Client: The target is a helix-turn-helix protein from Carnobacteriaceae: MFSEKLKDLRKRTKKNQEEVANDLGLTRSNYSHFENGRNQPDNETLVKLANYYNVTTDYLLGHDVPDWATQEDIIDLEEMLNSNVNMAYGGENLTEEEKQRVKDVLTGIFWEKIKDRKK

The starting antibody Fv is: VH: EVQLVQSGAEVKKPGESLKISCKGSGYDTDLTYIGWVRQMPGKGLEWMGIIFIALSLIRYSPSFQGQVTISADKSITTAYLQWSSLKASDTAMYYCARRSAFGRDRFEYWGQGTLVTVSS VL: DIVMTQTPLSSPVTLGQPASISCRSSQSVVYRYGRRRLSWLQQRPGQPPRLLIYKGSNRASGVPDRFSGSGAGTDFTLKISRVEAEDVGVYYCMQDLNNLVTFGGGTKVEIK

Predicted structure:
């Protein structure tokens, strides 16, 4: 899944593995191992890959986000979710279960509204 | 166009209740925050709290927790600030401000202010 | 709470000369991926606050380019390259990380 997404993203750039590795400051062998599933990148390298391909780390890790979403969209959603779970409904603090329900509802609303704005 | 229109000035006595409003137009309430700001005479700005209108989720500044009630009526795009028992120290100008939840948005829209005077 | 410390408290300026206002936060107001949750407001006498700068350096709609913001981490600056009479008022920095907003104490800009 991660490796397949990397391969697809690279093919969209029309670069070979060596070119991408050079752009990222990696050896071709290290980059190749990410694409074939032999190695997992550390967090720093994962961020570099996401930035290079202009996607989010969540997209690379196979999280369920729209393929048209930008990195800015995902960061906006994350910031909104984190901010809202520290709020209260009707003056009472949210339980952990309520926090998750708020996250799920807001995630759905967010993607619906962002998709409408991009039309 | 986005507009925030606040209710009119109030002259009250200590111990009376009060509810002031901030009515919005020209925006989608589903992903809208409304914040309340106090400005005491001759003083700077103080954050009171914020409401996410769609779910009525509220966060108060610690200084104002338990001192006021923030609420909203989504059906008429209106946020409220309410005191159950006013004090003379509540005399101030009160502003509302709107932000979208989209992260790139900012508190770009401000109400005209509501002057509240509490005196014997 | 994140404390916002603003200097100077008062900035009397000759027309056409620059002004510089500093804002320091007690902890970082930068979210993930370098997102600065810092804004600058202008409050002209008798008026509500007006957004000038958001995300540290982005000018709000209709704000002249003589206003600029810069900074990172905990140290931020608002500059007015050439102060005009309409710039008289009080300027506030504002952080809005995690929907718990705090303001600087304000800087009064006035013409001397």

Consultant: All structures and shifts in binding discussed here are computed, with no measurement to confirm them.

Client: Numbering each chain sequentially, with HC for heavy and LC for light, the first trial makes HC L55V, HC R104S and LC N99H. What happens?

Consultant: It ranks lower than the start, which remains the baseline. HC Leu55 in CDR-H2 originally rests against target Leu106, while HC Arg104 and LC Asn99 only graze the target. A shorter valine may reach that leucine less well, but the variant has no reliable pose to check.

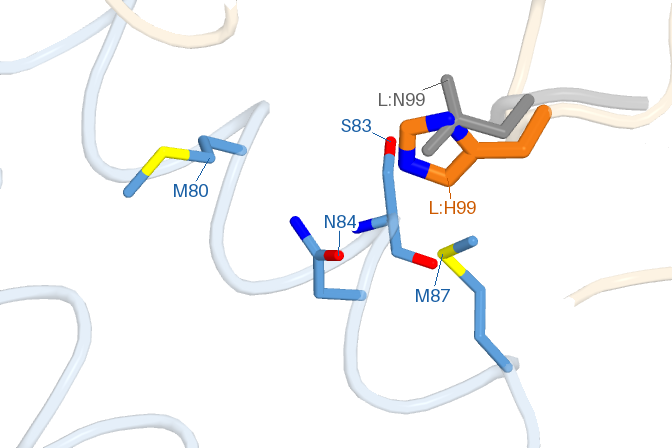
LC N99H is overlaid on the baseline pose near target Ser83 and Met87, with the old side chain gray, the new orange and target residues blue. The close-ups each come from a single predicted structure, whose polar contacts are dashed; a bond that most other predictions lack is treated as absent in the text.

Client: What about HC Y33R, HC L55R and LC Y31W?

Consultant: That comes out far behind in the prediction. In the baseline, HC Tyr33 and LC Tyr31 hydrogen-bond to target Asn84 and Asn82, respectively. Both hydroxyls go, and a charge replaces the leucine beside target Leu106. Any of these could hurt, though the new contacts are uncertain.

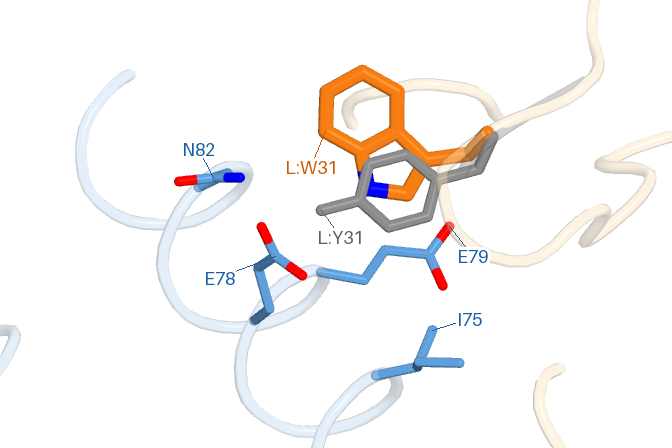
LC Y31W is overlaid on the baseline pose near target Ile75, Glu79 and Asn82.

Client: And HC F52H with HC F102K?

Consultant: The pair is predicted to be harmful. HC Phe52 lies against target Asn84 and Leu106, and HC Phe102 in CDR-H3 against target Phe110, Lys113, Ile114 and Arg117. Polar replacements probably suit these largely greasy surfaces poorly, although the variant cannot be placed with confidence.

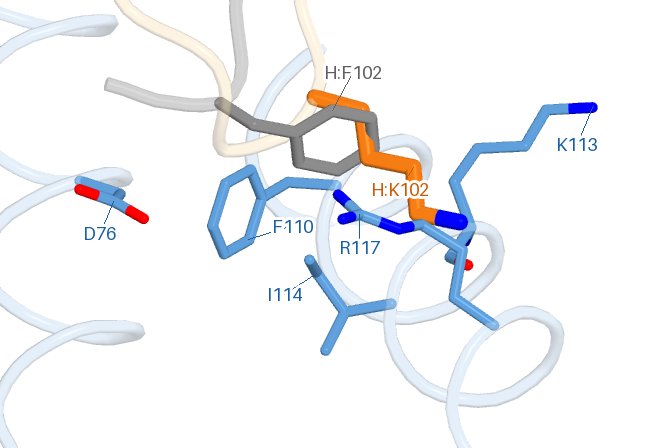
HC F102K is overlaid on the baseline pose near target Phe110, Lys113, Ile114 and Arg117.

Client: How do HC F52L, HC L55T, LC R32K and LC Y33D fare?

Consultant: They rank lower, with no dependable pose. Both HC changes shrink side chains that meet target Leu106. LC Lys32 keeps the charge that pairs with target Glu78, but LC Y33D swaps a ring on target Ile75 for an acid, which that acidic helix may repel.

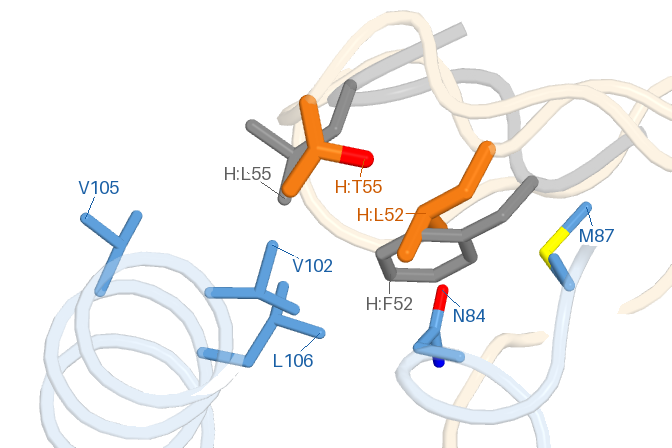
HC F52L and HC L55T are shown with target Asn84, Val102 and Leu106.

Client: What do HC I53P and LC N98L do?

Consultant: They are expected to enhance affinity, and both enter the baseline. LC Asn98 in CDR-L3 only brushes target Ser83, whereas leucine settles against Asn82 and Ser83. HC position 53 has no stable target contact either way, and LC Arg37 loses its packing against target Glu79. Better coverage by leucine or a stiffer loop from proline could explain the gain.

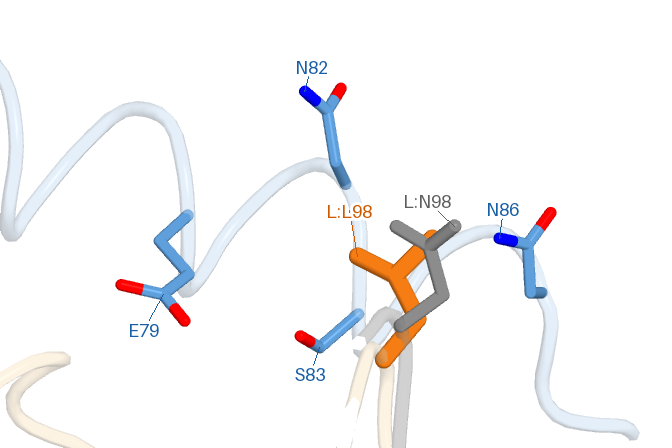
LC N98L is shown with target Asn82, Ser83 and Asn86.

Client: What follows from LC R32S and LC L98N?

Consultant: The design comes out behind in the prediction. Serine gives up the arginine's salt bridge and packing with target Glu78, and asparagine loosens the contact with target Asn82 and Ser83. A backbone hydrogen bond appears between HC Gly103 and target Asp76, apparently without making up the difference. Neither change can be blamed alone.

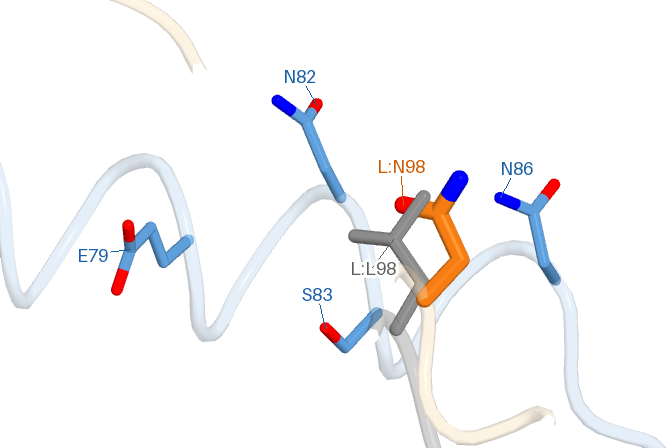
LC L98N is shown with target Asn82, Ser83 and Asn86.

Client: How about HC L57F, HC R104S and LC Y31H?

Consultant: This trial ranks far lower. HC Leu57 nestles among target Asn84, Met87, Leu94 and Val102. Phenylalanine loses Leu94, and the neighbouring backbone hydrogen bond between HC Ile58 and target Ala88 disappears, suggesting that the ring fits badly. LC His31 also lacks the tyrosine's bond to target Asn82, while HC Ser104 gives up only glancing contacts.

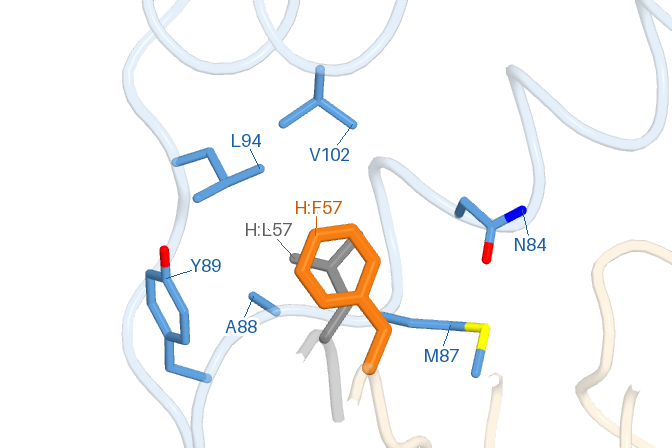
HC L57F is shown with target Met87, Ala88, Leu94 and Val102.

Client: And HC L31V, HC R59K and LC Y31R?

Consultant: These are expected to reduce affinity, and the antibody docks differently. HC Val31 loses the leucine's contacts with target Met80, Ile109 and Lys113. HC Lys59 leaves target Met87 and pairs with Glu79, while LC Arg31 trades target Glu79 and Asn82 for Glu72 and Asp76. The new salt bridges seem a poor exchange for the original fit.

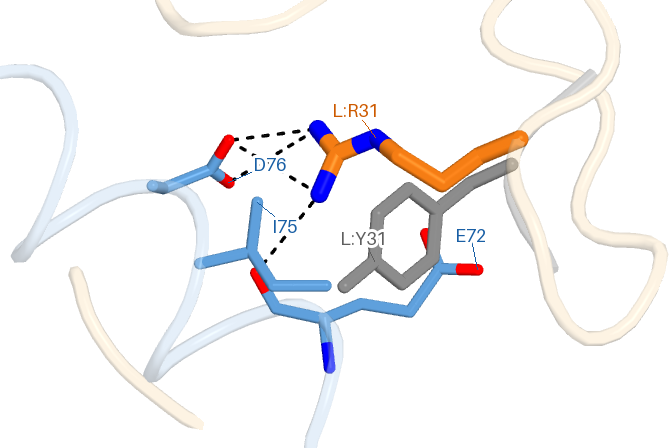
LC Y31R is shown near target Glu72 and Asp76, with the baseline overlaid on the new pose.

Client: What happens with HC L57A, LC R35M and LC N99S?

Consultant: The set is predicted to be harmless, ranking about level, and the baseline stays. HC Ala57 no longer reaches target Leu94 or Val102, and LC Met35 loses salt bridges to target Glu72, Asp76 and Glu79. However, the pose shifts: LC Ser99 hydrogen-bonds to target Ser83, HC Phe52 meets target Met80, and HC Leu55 meets target Asn84 and Val85. These gains may offset the losses.

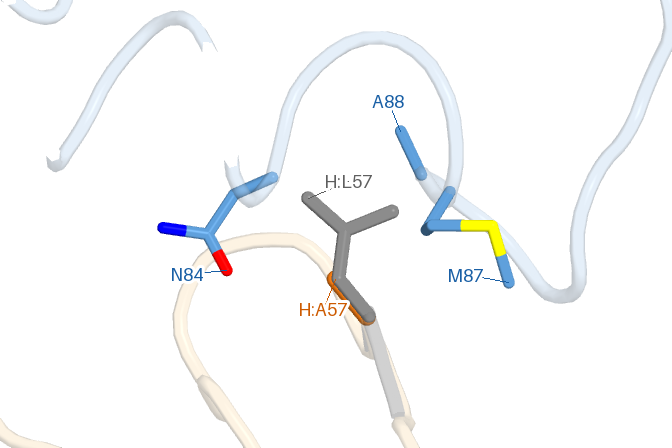
HC L57A is shown near target Asn84, Met87 and Ala88, with the baseline overlaid on the new pose.

Client: Where do HC S56Y, HC R104L and LC L98E land?

Consultant: They rank lower. HC Tyr56 meets target Tyr89 just as serine does. HC Leu104 gains contact with target Asp76, Glu79 and Met80, but its neighbours HC Ala101 and Phe102 lose target Met80 and Phe110, so it may displace its own loop. LC Glu98 only skims the surface, losing the leucine's snug contact.

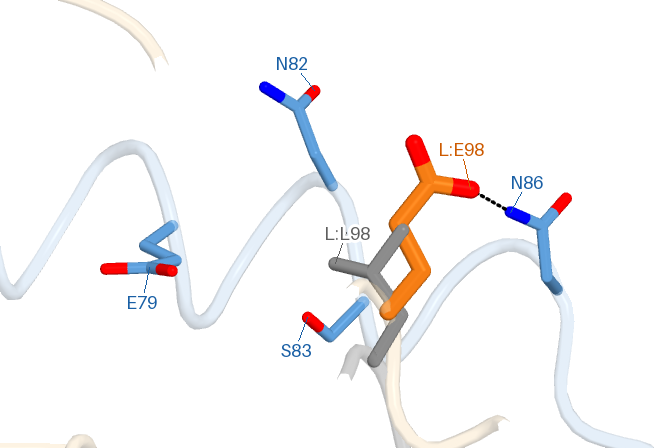
LC L98E is shown with target Asn82, Ser83 and Asn86.

Client: What of HC L55N, HC L57G, LC Y33R and LC R37T?

Consultant: They are predicted to be very harmful, and no trustworthy pose emerges. The two leucines cover target Leu94, Val102 and Leu106, LC Tyr33 covers target Ile75, and LC Arg37 pairs with target Glu79. Stripping contacts from both chains at once probably leaves too little to anchor the antibody.

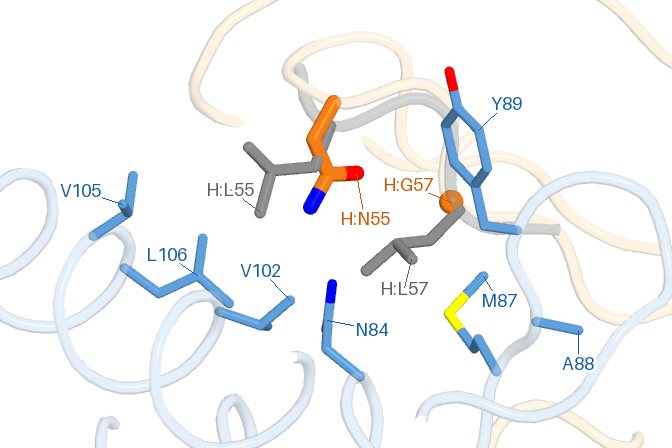
HC L57G and HC L55N are overlaid on the baseline pose near target Met87, Val102 and Leu106.

Client: And HC A101G with LC L98N?

Consultant: The ranking is essentially unchanged, so the baseline is kept. Glycine retains only a faint contact with target Met80, and asparagine again loses the close fit against target Asn82 and Ser83. Neither contact appears essential, which cautions against crediting LC Leu98 alone for the earlier gain.

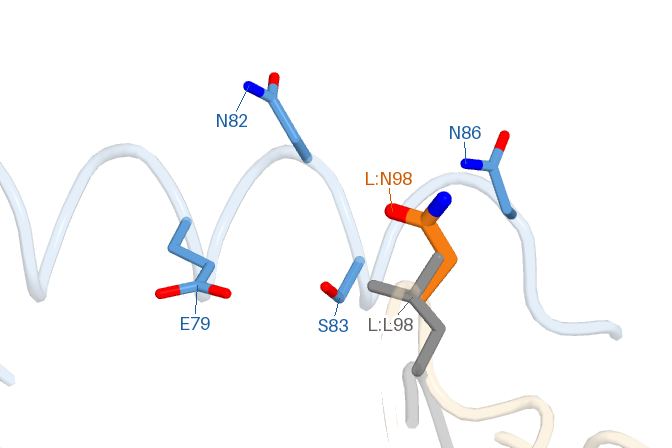
LC L98N is shown with target Glu79, Asn82 and Ser83.

Client: How do HC L55V, A101F, F102R and G103I turn out?

Consultant: They come out far behind in the prediction. HC Arg102 loses the ring's packing with target Phe110, Ile114 and Arg117, merely brushing the like-charged Arg117. HC Phe101 still meets target Met80, HC Val55 keeps target Leu106 but loses Val102, and HC Ile103 makes little contact. Charge and added bulk in CDR-H3 are plausible causes.

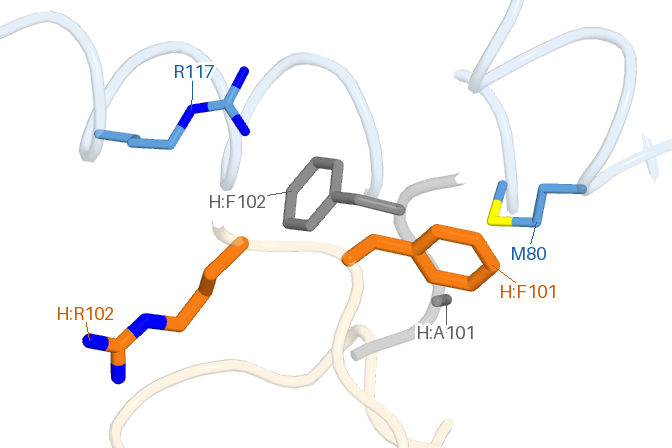
HC F102R and HC A101F are shown near target Met80 and Arg117, with the baseline overlaid on the new pose.

Client: What about HC F102Y, HC R104G, HC D105I and LC N58D?

Consultant: This design ranks higher and becomes the baseline. HC Tyr102 keeps a ring against target Ile114 and Arg117, loses Phe110, and adds contact with Asp76 and a hydrogen bond to Arg117. The other new residues make no lasting target contact, but HC Arg106 now forms a salt bridge with target Glu79, perhaps freed by its altered neighbours. LC Arg32 loses its packing against target Glu78 while keeping the charge pair. The credit belongs to the set.

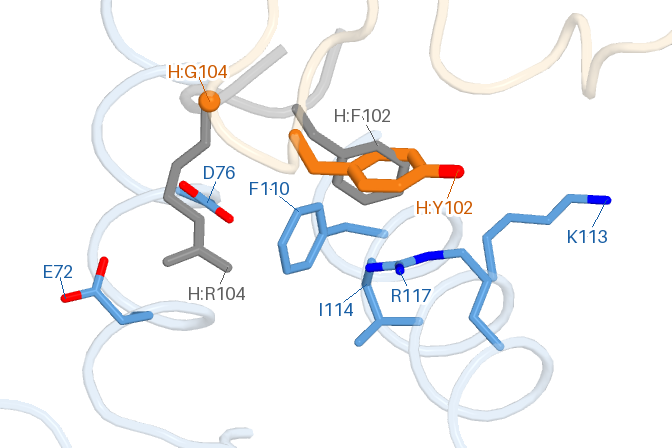
HC F102Y and HC R104G are shown with target Asp76, Phe110, Ile114 and Arg117.

Client: What comes of HC D30T, HC S56E, LC Y31N and LC R35E?

Consultant: They are expected to reduce affinity sharply. HC Asp30 normally pairs with target Lys113, HC Ser56 touches target Tyr89, and LC Tyr31 bonds to target Asn82. LC R35E reverses a charge facing target Glu72, Asp76 and Glu79. Since neutral methionine is tolerated there in an earlier combination, repulsion is a reasonable suspect, though the new pose is unresolved.

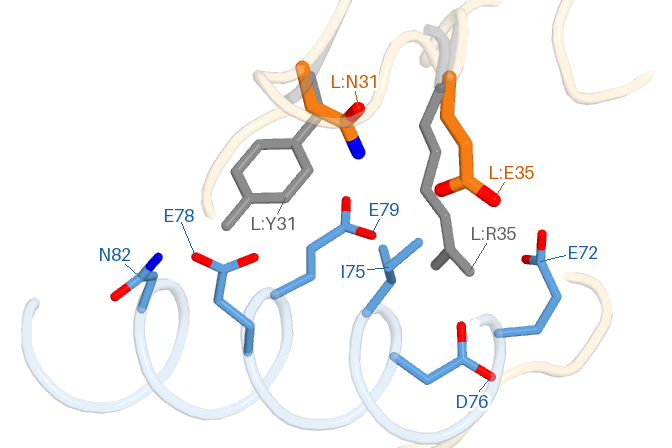
LC R35E and LC Y31N are overlaid on the baseline pose near target Glu72, Asp76, Glu79 and Asn82.

Client: And HC S100I, LC R32S and LC R36K?

Consultant: They come out ahead in the prediction and are carried forward. The contacts do not explain why. HC position 100 and LC position 36 make no steady contact before or after, LC Ser32 gives up the salt bridge to target Glu78, and LC Arg35 loses a hydrogen bond to the backbone of target Glu72.

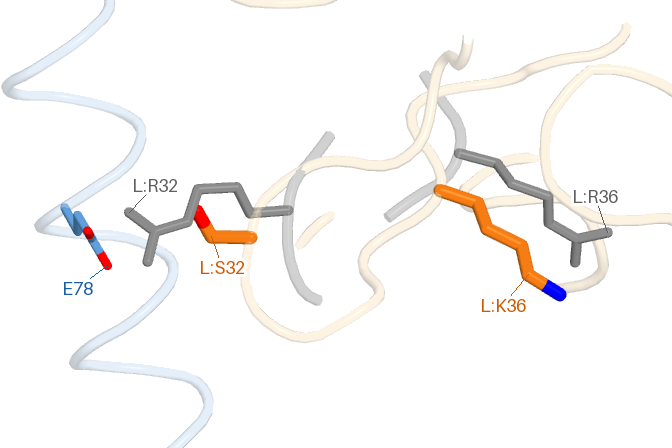
LC R32S and LC R36K are shown with target Glu78.

Client: Which design is best overall?

Consultant: That latest baseline, which ranks far higher than the start and has a confidently predicted interface. It carries HC I53P, S100I, F102Y, R104G and D105I, with LC R32S, R36K, N58D and N98L.

Its sequence is: VH: EVQLVQSGAEVKKPGESLKISCKGSGYDTDLTYIGWVRQMPGKGLEWMGIIFPALSLIRYSPSFQGQVTISADKSITTAYLQWSSLKASDTAMYYCARRIAYGGIRFEYWGQGTLVTVSS VL: DIVMTQTPLSSPVTLGQPASISCRSSQSVVYSYGRKRLSWLQQRPGQPPRLLIYKGSDRASGVPDRFSGSGAGTDFTLKISRVEAEDVGVYYCMQDLLNLVTFGGGTKVEIK

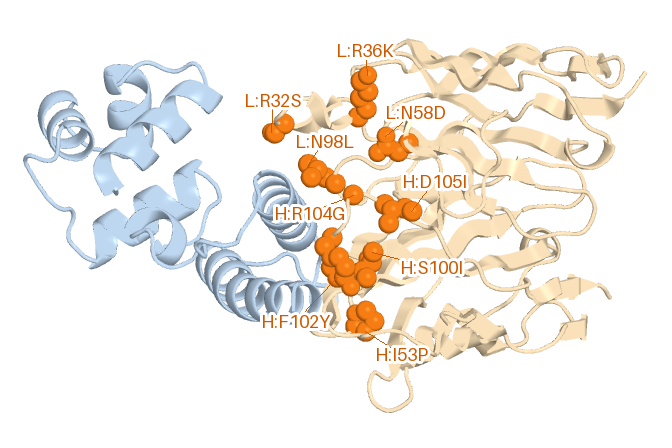
The whole final complex is shown with the target pale blue, the binder pale orange and side chains that differ from the start as orange spheres.

Client: So what does this target want from a binder?

Consultant: The predictions favor nonpolar coverage of target Met87, Leu94, Val102 and Leu106 by HC Phe52, Leu55 and Leu57, beside the backbone bond from HC Ile58 to target Ala88. They favor an aromatic ring at HC position 102 against target Ile114 and Arg117, with HC Asp28, Asp30 and Leu31 around target Lys113.

Along the acidic helix, they favor positive charge from LC Arg35, LC Arg37 and HC Arg106, all converging on target Glu79, whereas the salt bridge to target Glu78 is dispensable. Tyrosines complete the fit, with LC Tyr33 covering target Ile75, LC Tyr31 bonding to target Asn82 and HC Tyr33 to target Asn84.

They disfavor sets that put acids in CDR-L1, positive charge at HC position 102, polar residues at HC positions 52 or 55, or a bulky ring at HC position 57, as well as those replacing LC Tyr31. Because every trial combines changes, each of these preferences remains an inference.